Biochemist: Which surface of the target does this minibinder cover?

Structural biologist: It covers an exposed strand and the neighbouring helical patch on the PPIase FKBP-type domain of mouse FKBP6, an inactive peptidyl-prolyl cis-trans isomerase. The structures and outcomes here are computed predictions of the interface, not measurements.

Biochemist: The target sequence is DASVLVKYSGYLEHMDKPFDSNCFRKTPRLMKLGEDITLWGMELGLLSMRKGELARFLFKPAYAYGTLGCPPLIPPNATVLFEIELIDFL

The starting binder is GKPKVVFGMKLTKNENGEIVEAEKYIEPLDDNPIPKDIFKKIKEEYKEYVKEAEEKYGDDYEAIEKALFKKMIEIFEEYGIEVEEEIEYFN

Predicted starting complex, target first:
Amino acid sequence: DASVLVKYSGYLEHMDKPFDSNCFRKTPRLMKLGEDITLWGMELGLLSMRKGELARFLFKPAYAYGTLGCPPLIPPNATVLFEIELIDFL
Amino acid sequence: GKPKVVFGMKLTKNENGEIVEAEKYIEPLDDNPIPKDIFKKIKEEYKEYVKEAEEKYGDDYEAIEKALFKKMIEIFEEYGIEVEEEIEYFN
């Protein structure tokens, strides 16, 4: 019920290579809003999107990886950019 | 207490003054968590409004984006999330 199919790429600020992406995969990622453990920012961003929308979001650390980051790729207190395509609602 | 957030949108204009891009952002204003049990209700209500907005505004990108932005704020506040709205324009 609150599920979405998405394609996405996540970037550190000032970087042009994503630290995470599923854009090259055949199958979009299925995510459950409010139930899955994902980035807080991504869940809130997806709430604001409509089917078929391609959007970019800037998530400050509190809504992303926080003060700890996710070593080795994501440093502490990192702001991240996500490009998200909402494929469908289920 | 109530969760408090900034919910913002940066709008980019082309040389003709037309809005061609919208970028959204959300940042917390305090440490109160946003309850996840409201996401399903928010999604369903927003999804229905999107249908109404697309019918009303058609291909008017600026009108649709502004309407959807304001509607999301209304829904957040309905569910107890205090919102500080930010809208910025860029050329």

Can I order P28T/K43R without worrying about losing predicted binding? Binder Pro28, on strand 2, touches target Ala62 and Tyr63, while Lys43, on helix 1, meets target Ala2, Leu33, Leu47 and Phe89.

Structural biologist: Yes, predicted binding improves greatly, and this design becomes the parent for further changes. Thr28 and Ile26 hydrogen-bond to the target's backbone across Arg56, Leu58 and Lys60, and Arg43 lies against target Leu33 and Leu47. Threonine supplies the backbone NH that proline lacks, probably helping the strands pair, though either change could contribute.

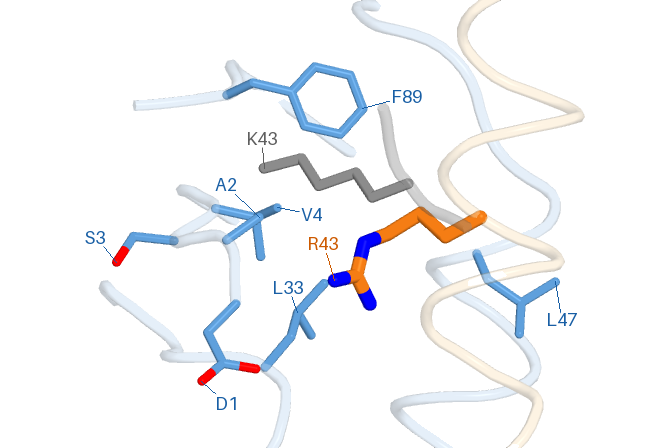
K43R near target Leu33, Leu47 and Phe89, with the old side chain gray, the new one orange and the target blue. In every panel, a dashed line is a polar contact in that particular model; the text goes by what most predictions agree on, which may be fewer bonds.

Biochemist: Is T28S expected to hold the target more firmly than the parent? Thr28 bonds to target Leu58 and Lys60 and touches Tyr63.

Structural biologist: No, less firmly in the prediction. Serine keeps those contacts, so the missing methyl may matter for packing or for threonine's stronger strand preference.

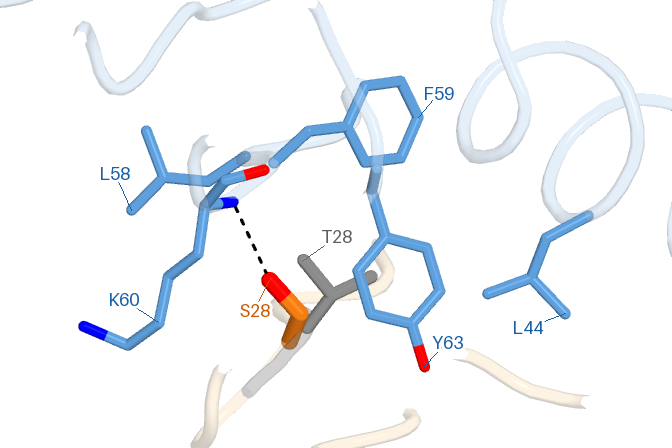
T28S near target Leu58, Lys60 and Tyr63.

Biochemist: Tell me whether Y25L gains or loses computed affinity. Tyr25, on strand 2, rests against target Arg56.

Structural biologist: It loses a great deal of predicted affinity. Leucine still touches that arginine, but presumably cannot replace an aromatic face against its flat, charged group.

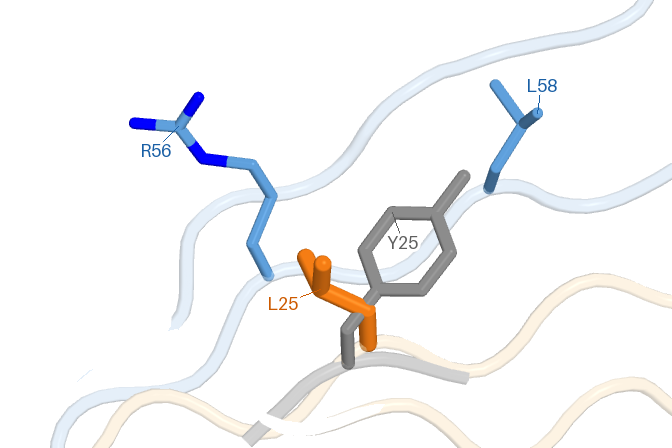
Y25L near target Arg56 and Leu58.

Biochemist: Can I safely order E23D/K36Q? Glu23, on strand 2, touches target Arg56. Lys36, on helix 1, contacts target Thr38 and Trp40 and forms a salt bridge with Glu43.

Structural biologist: No, binding is expected to drop. Asp23 only grazes target Leu54, and Gln36 keeps just Trp40. Shorter reach, the lost salt bridge or both could be responsible.

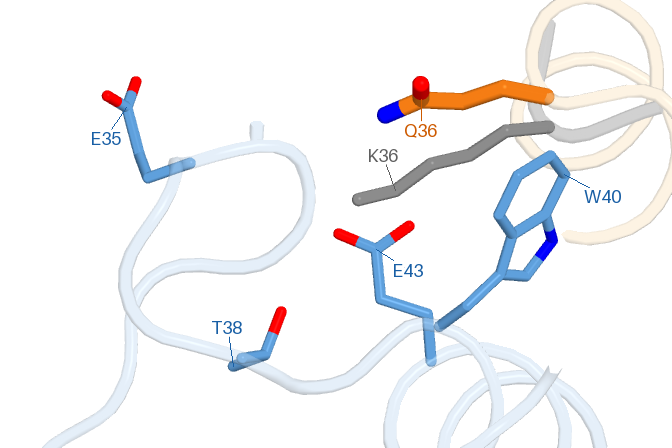
K36Q near target Thr38, Trp40 and Glu43.

Biochemist: I'm curious whether I26L/I64V is predicted to bind more firmly. Ile26 pairs with the target strand and touches its Leu44 and Phe57; Ile64, on helix 2, brushes target Arg50.

Structural biologist: Yes, more firmly in the model, making this the parent. Both positions keep their contacts, while binder Phe7 gains target Ser48 and Glu23 gains target Leu54 and Ala55. Leucine may fit better, but the two changes aren't separated.

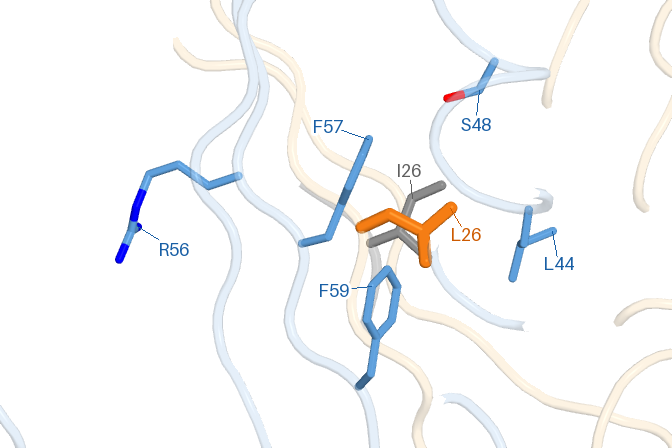
I26L near target Leu44 and Phe57.

Biochemist: Does E23G/T28L gain or lose modelled affinity? Glu23 now lies along target Leu54 to Arg56, and Thr28 bonds to target Leu58 and Lys60.

Structural biologist: Predicted affinity falls sharply. Gly23 hardly touches the target. Leu28 keeps the backbone pairing and reaches target Gly41, Leu44 and Phe59, but has no hydroxyl, and binder Lys36 loses its salt bridge. Leucine may crowd the site, or glycine may loosen the strand.

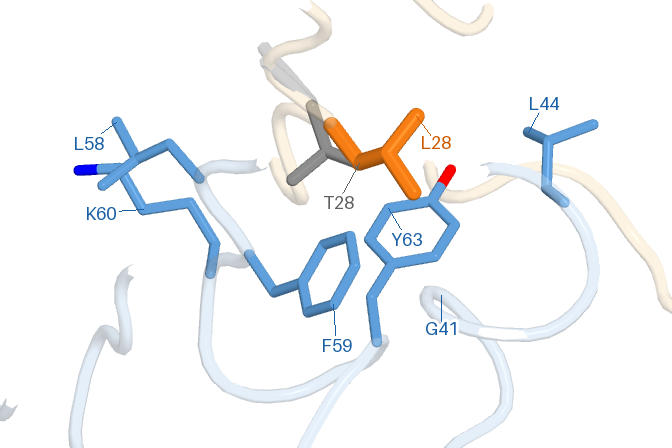
T28L near target Gly41, Leu44, Phe59 and Tyr63.

Biochemist: Could I order E27S without an expected loss of binding? Glu27, on strand 2, touches target Leu58.

Structural biologist: Yes, predicted binding holds steady. Serine also touches that leucine, suggesting the charge is dispensable. With no clear gain, the parent stays.

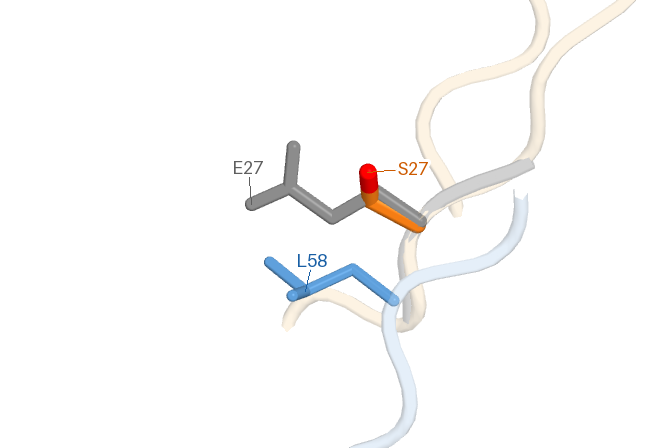
E27S beside target Leu58.

Biochemist: Is K47Q predicted to leave the target bound more firmly? Lys47, on helix 1, only skims target Phe89.

Structural biologist: Yes, the prediction is firmer, and this becomes the parent. Gln47 settles against target Phe89 and hydrogen-bonds to the backbone of Met49, which binder Tyr46 now touches too. A neutral amide probably suits this partly hydrophobic spot better than a charge.

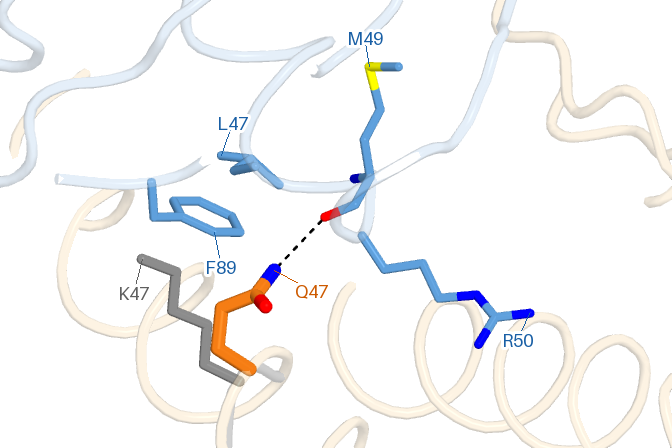
K47Q near target Met49 and Phe89.

Biochemist: Tell me which way computed affinity moves with R43K. Arg43 lies against target Leu33 and Leu47.

Structural biologist: It loses predicted affinity. Lysine keeps only Leu47, and binder Met72 and Phe76 lose that target residue. The charge is the same, so arginine's broader shape seems to matter.

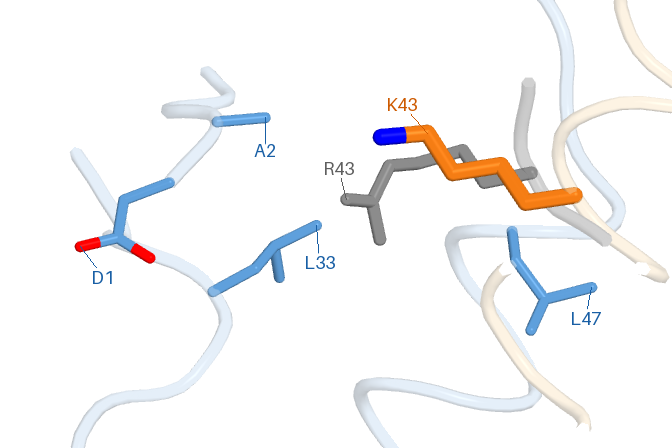
R43K near target Leu33 and Leu47.

Biochemist: Is T28P safe to order? Thr28 bonds to the target backbone and touches its Tyr63.

Structural biologist: No, modelled binding drops steeply. Proline touches target Phe59 and Tyr63 but loses the hydrogen bonds, and binder Tyr25 leaves target Arg56. This supports strand pairing as a source of the earlier gain.

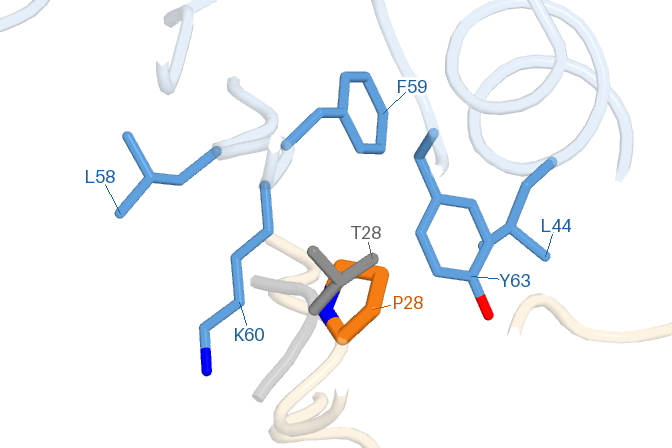
T28P near target Leu58, Phe59 and Tyr63.

Biochemist: Is T28A/P33A expected to bind more firmly? Alongside Thr28's bonds to the target strand, Pro33 in the binder's loop touches target Trp40, Ala62 and Tyr63.

Structural biologist: No, less firmly, as modelled. Ala28 retains backbone pairing without a hydroxyl, and both Ala33 and binder Asp31 lose target Ala62. Either the missing hydroxyl or a looser loop could explain it.

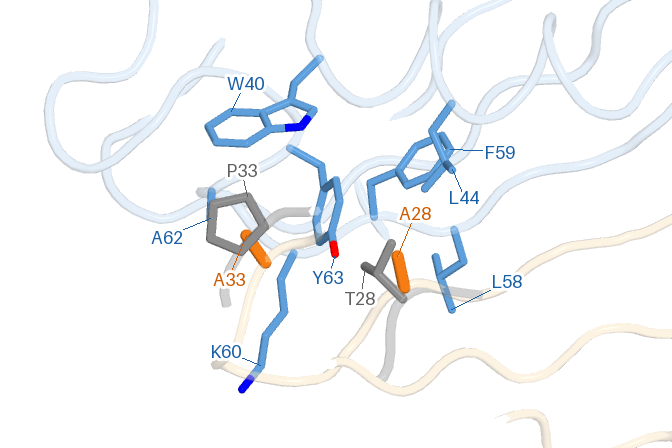
T28A/P33A near target Trp40, Leu58, Ala62 and Tyr63.

Biochemist: Does A22L gain or lose computed affinity? Ala22, on strand 2, has no lasting target contact.

Structural biologist: Neither; predicted affinity is about the same. Leucine makes no lasting contact either, and isn't carried forward.

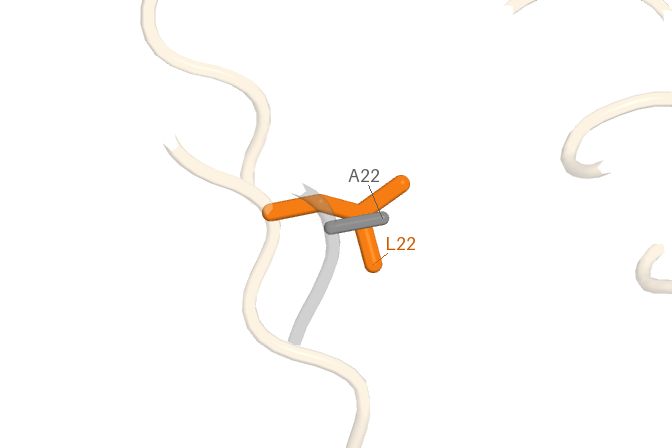
A22L, with no target residue close enough to draw.

Biochemist: Can I order Y46M without worry? Tyr46, on helix 1, covers target Ser48 and Met49.

Structural biologist: No, expect much weaker binding. Methionine merely grazes target Leu47, and binder Gln47 loses its hydrogen bond. The ring probably provides a broad surface that a flexible chain cannot.

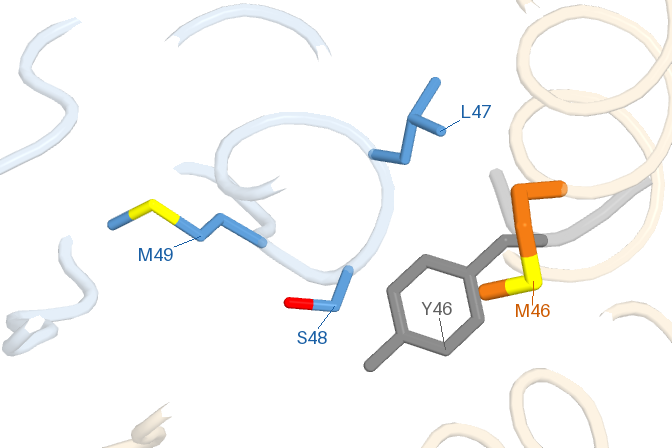
Y46M near target Leu47, Ser48 and Met49.

Biochemist: I'm curious whether L26I/K36F is predicted to bind more firmly. Leu26 touches target Leu44 and Phe57, and Lys36 meets target Trp40 and Glu43.

Structural biologist: No, the prediction is weaker. Ile26 stays paired but loses target Leu44, while Phe36 touches both of lysine's partners without a salt bridge. Either loss might account for it.

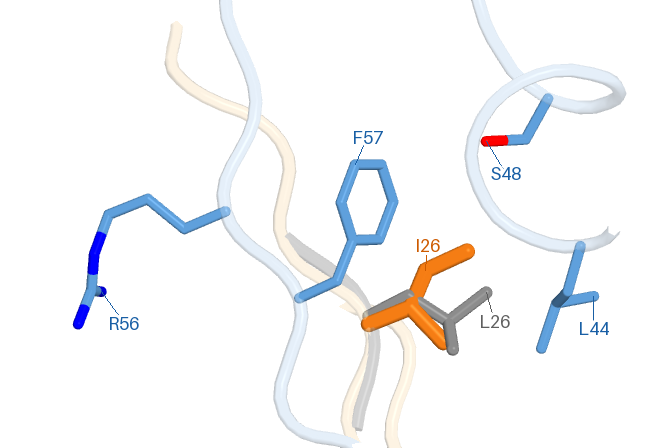
L26I near target Leu44 and Phe57.

Biochemist: Does F39H/Y46H gain or lose modelled affinity? Phe39, on helix 1, nestles among target Trp40, Glu43, Leu44 and Leu47; Tyr46 covers target Ser48 and Met49.

Structural biologist: It loses predicted affinity. Both histidines keep those contacts, and His46 adds a hydrogen bond to target Leu47's backbone. Smaller, more polar rings may suit this greasy surface less, though I can't apportion the loss.

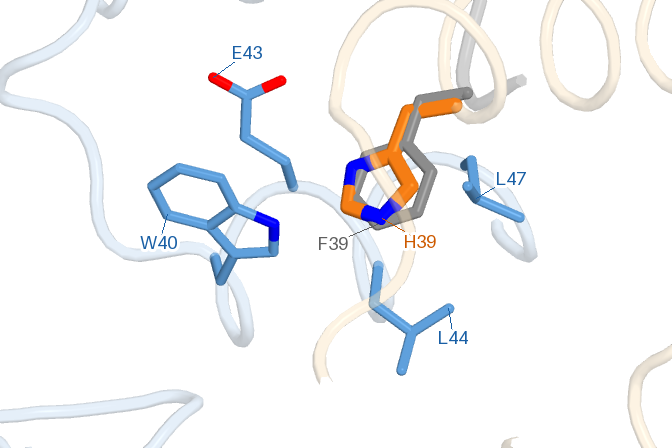
F39H near target Trp40, Glu43, Leu44 and Leu47.

Biochemist: Can I order K36L/M72L without losing predicted binding? Lys36 meets target Trp40 and Glu43, and Met72, on helix 2, touches target Leu47 and Ser48.

Structural biologist: No, binding is expected to fall a long way. Leu36 keeps only target Trp40, and Leu72 only Ser48. Binder Arg43 picks up a salt bridge to target Glu43, apparently too little to offset the losses from these combined changes.

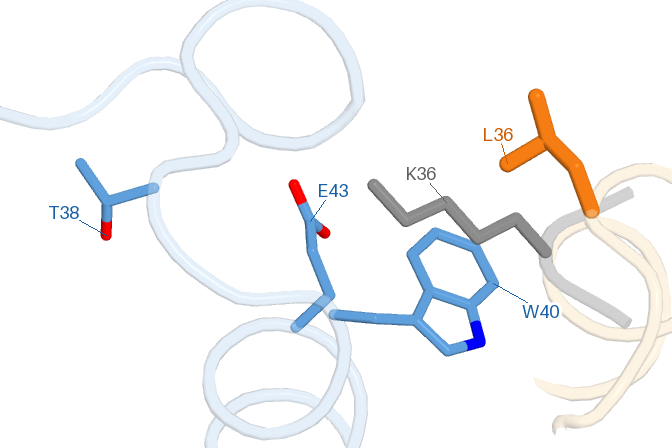
K36L near target Trp40 and Glu43.

Biochemist: Which design comes out best overall?

Structural biologist: The one carrying I26L/P28T/K43R/K47Q/I64V, whose confidently predicted interface ranks far above the start: GKPKVVFGMKLTKNENGEIVEAEKYLETLDDNPIPKDIFKKIREEYQEYVKEAEEKYGDDYEAVEKALFKKMIEIFEEYGIEVEEEIEYFN

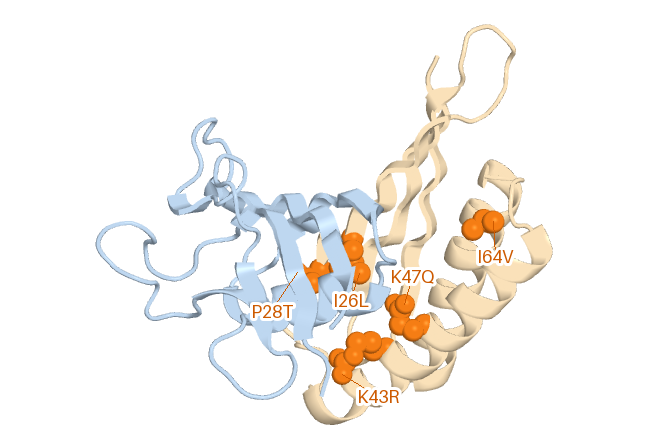
The final complex, with the target pale blue, the binder pale orange and the changed side chains as orange spheres.

Biochemist: So what does this target want from a binder?

Structural biologist: The predictions favor a strand paired with target Arg56 to Lys60, carrying aromatic Tyr25 against target Arg56, hydrophobic Leu26 against Leu44 and Phe57, and small, hydroxyl-bearing Thr28. On helix 1, they favor Tyr46's ring over target Ser48 and Met49, Arg43 across its Leu33 and Leu47, and neutral Gln47 beside its Phe89.

They also favor keeping the binder's rigid Pro33, positive Lys36 and hydrophobic Phe39 and Met72 around the target's helical patch, though these were only changed in pairs. Binder positions 22 and 27 look tolerant. Above all, the predictions argue against proline at 28 and against swapping the rings at 25 and 46 for aliphatic chains.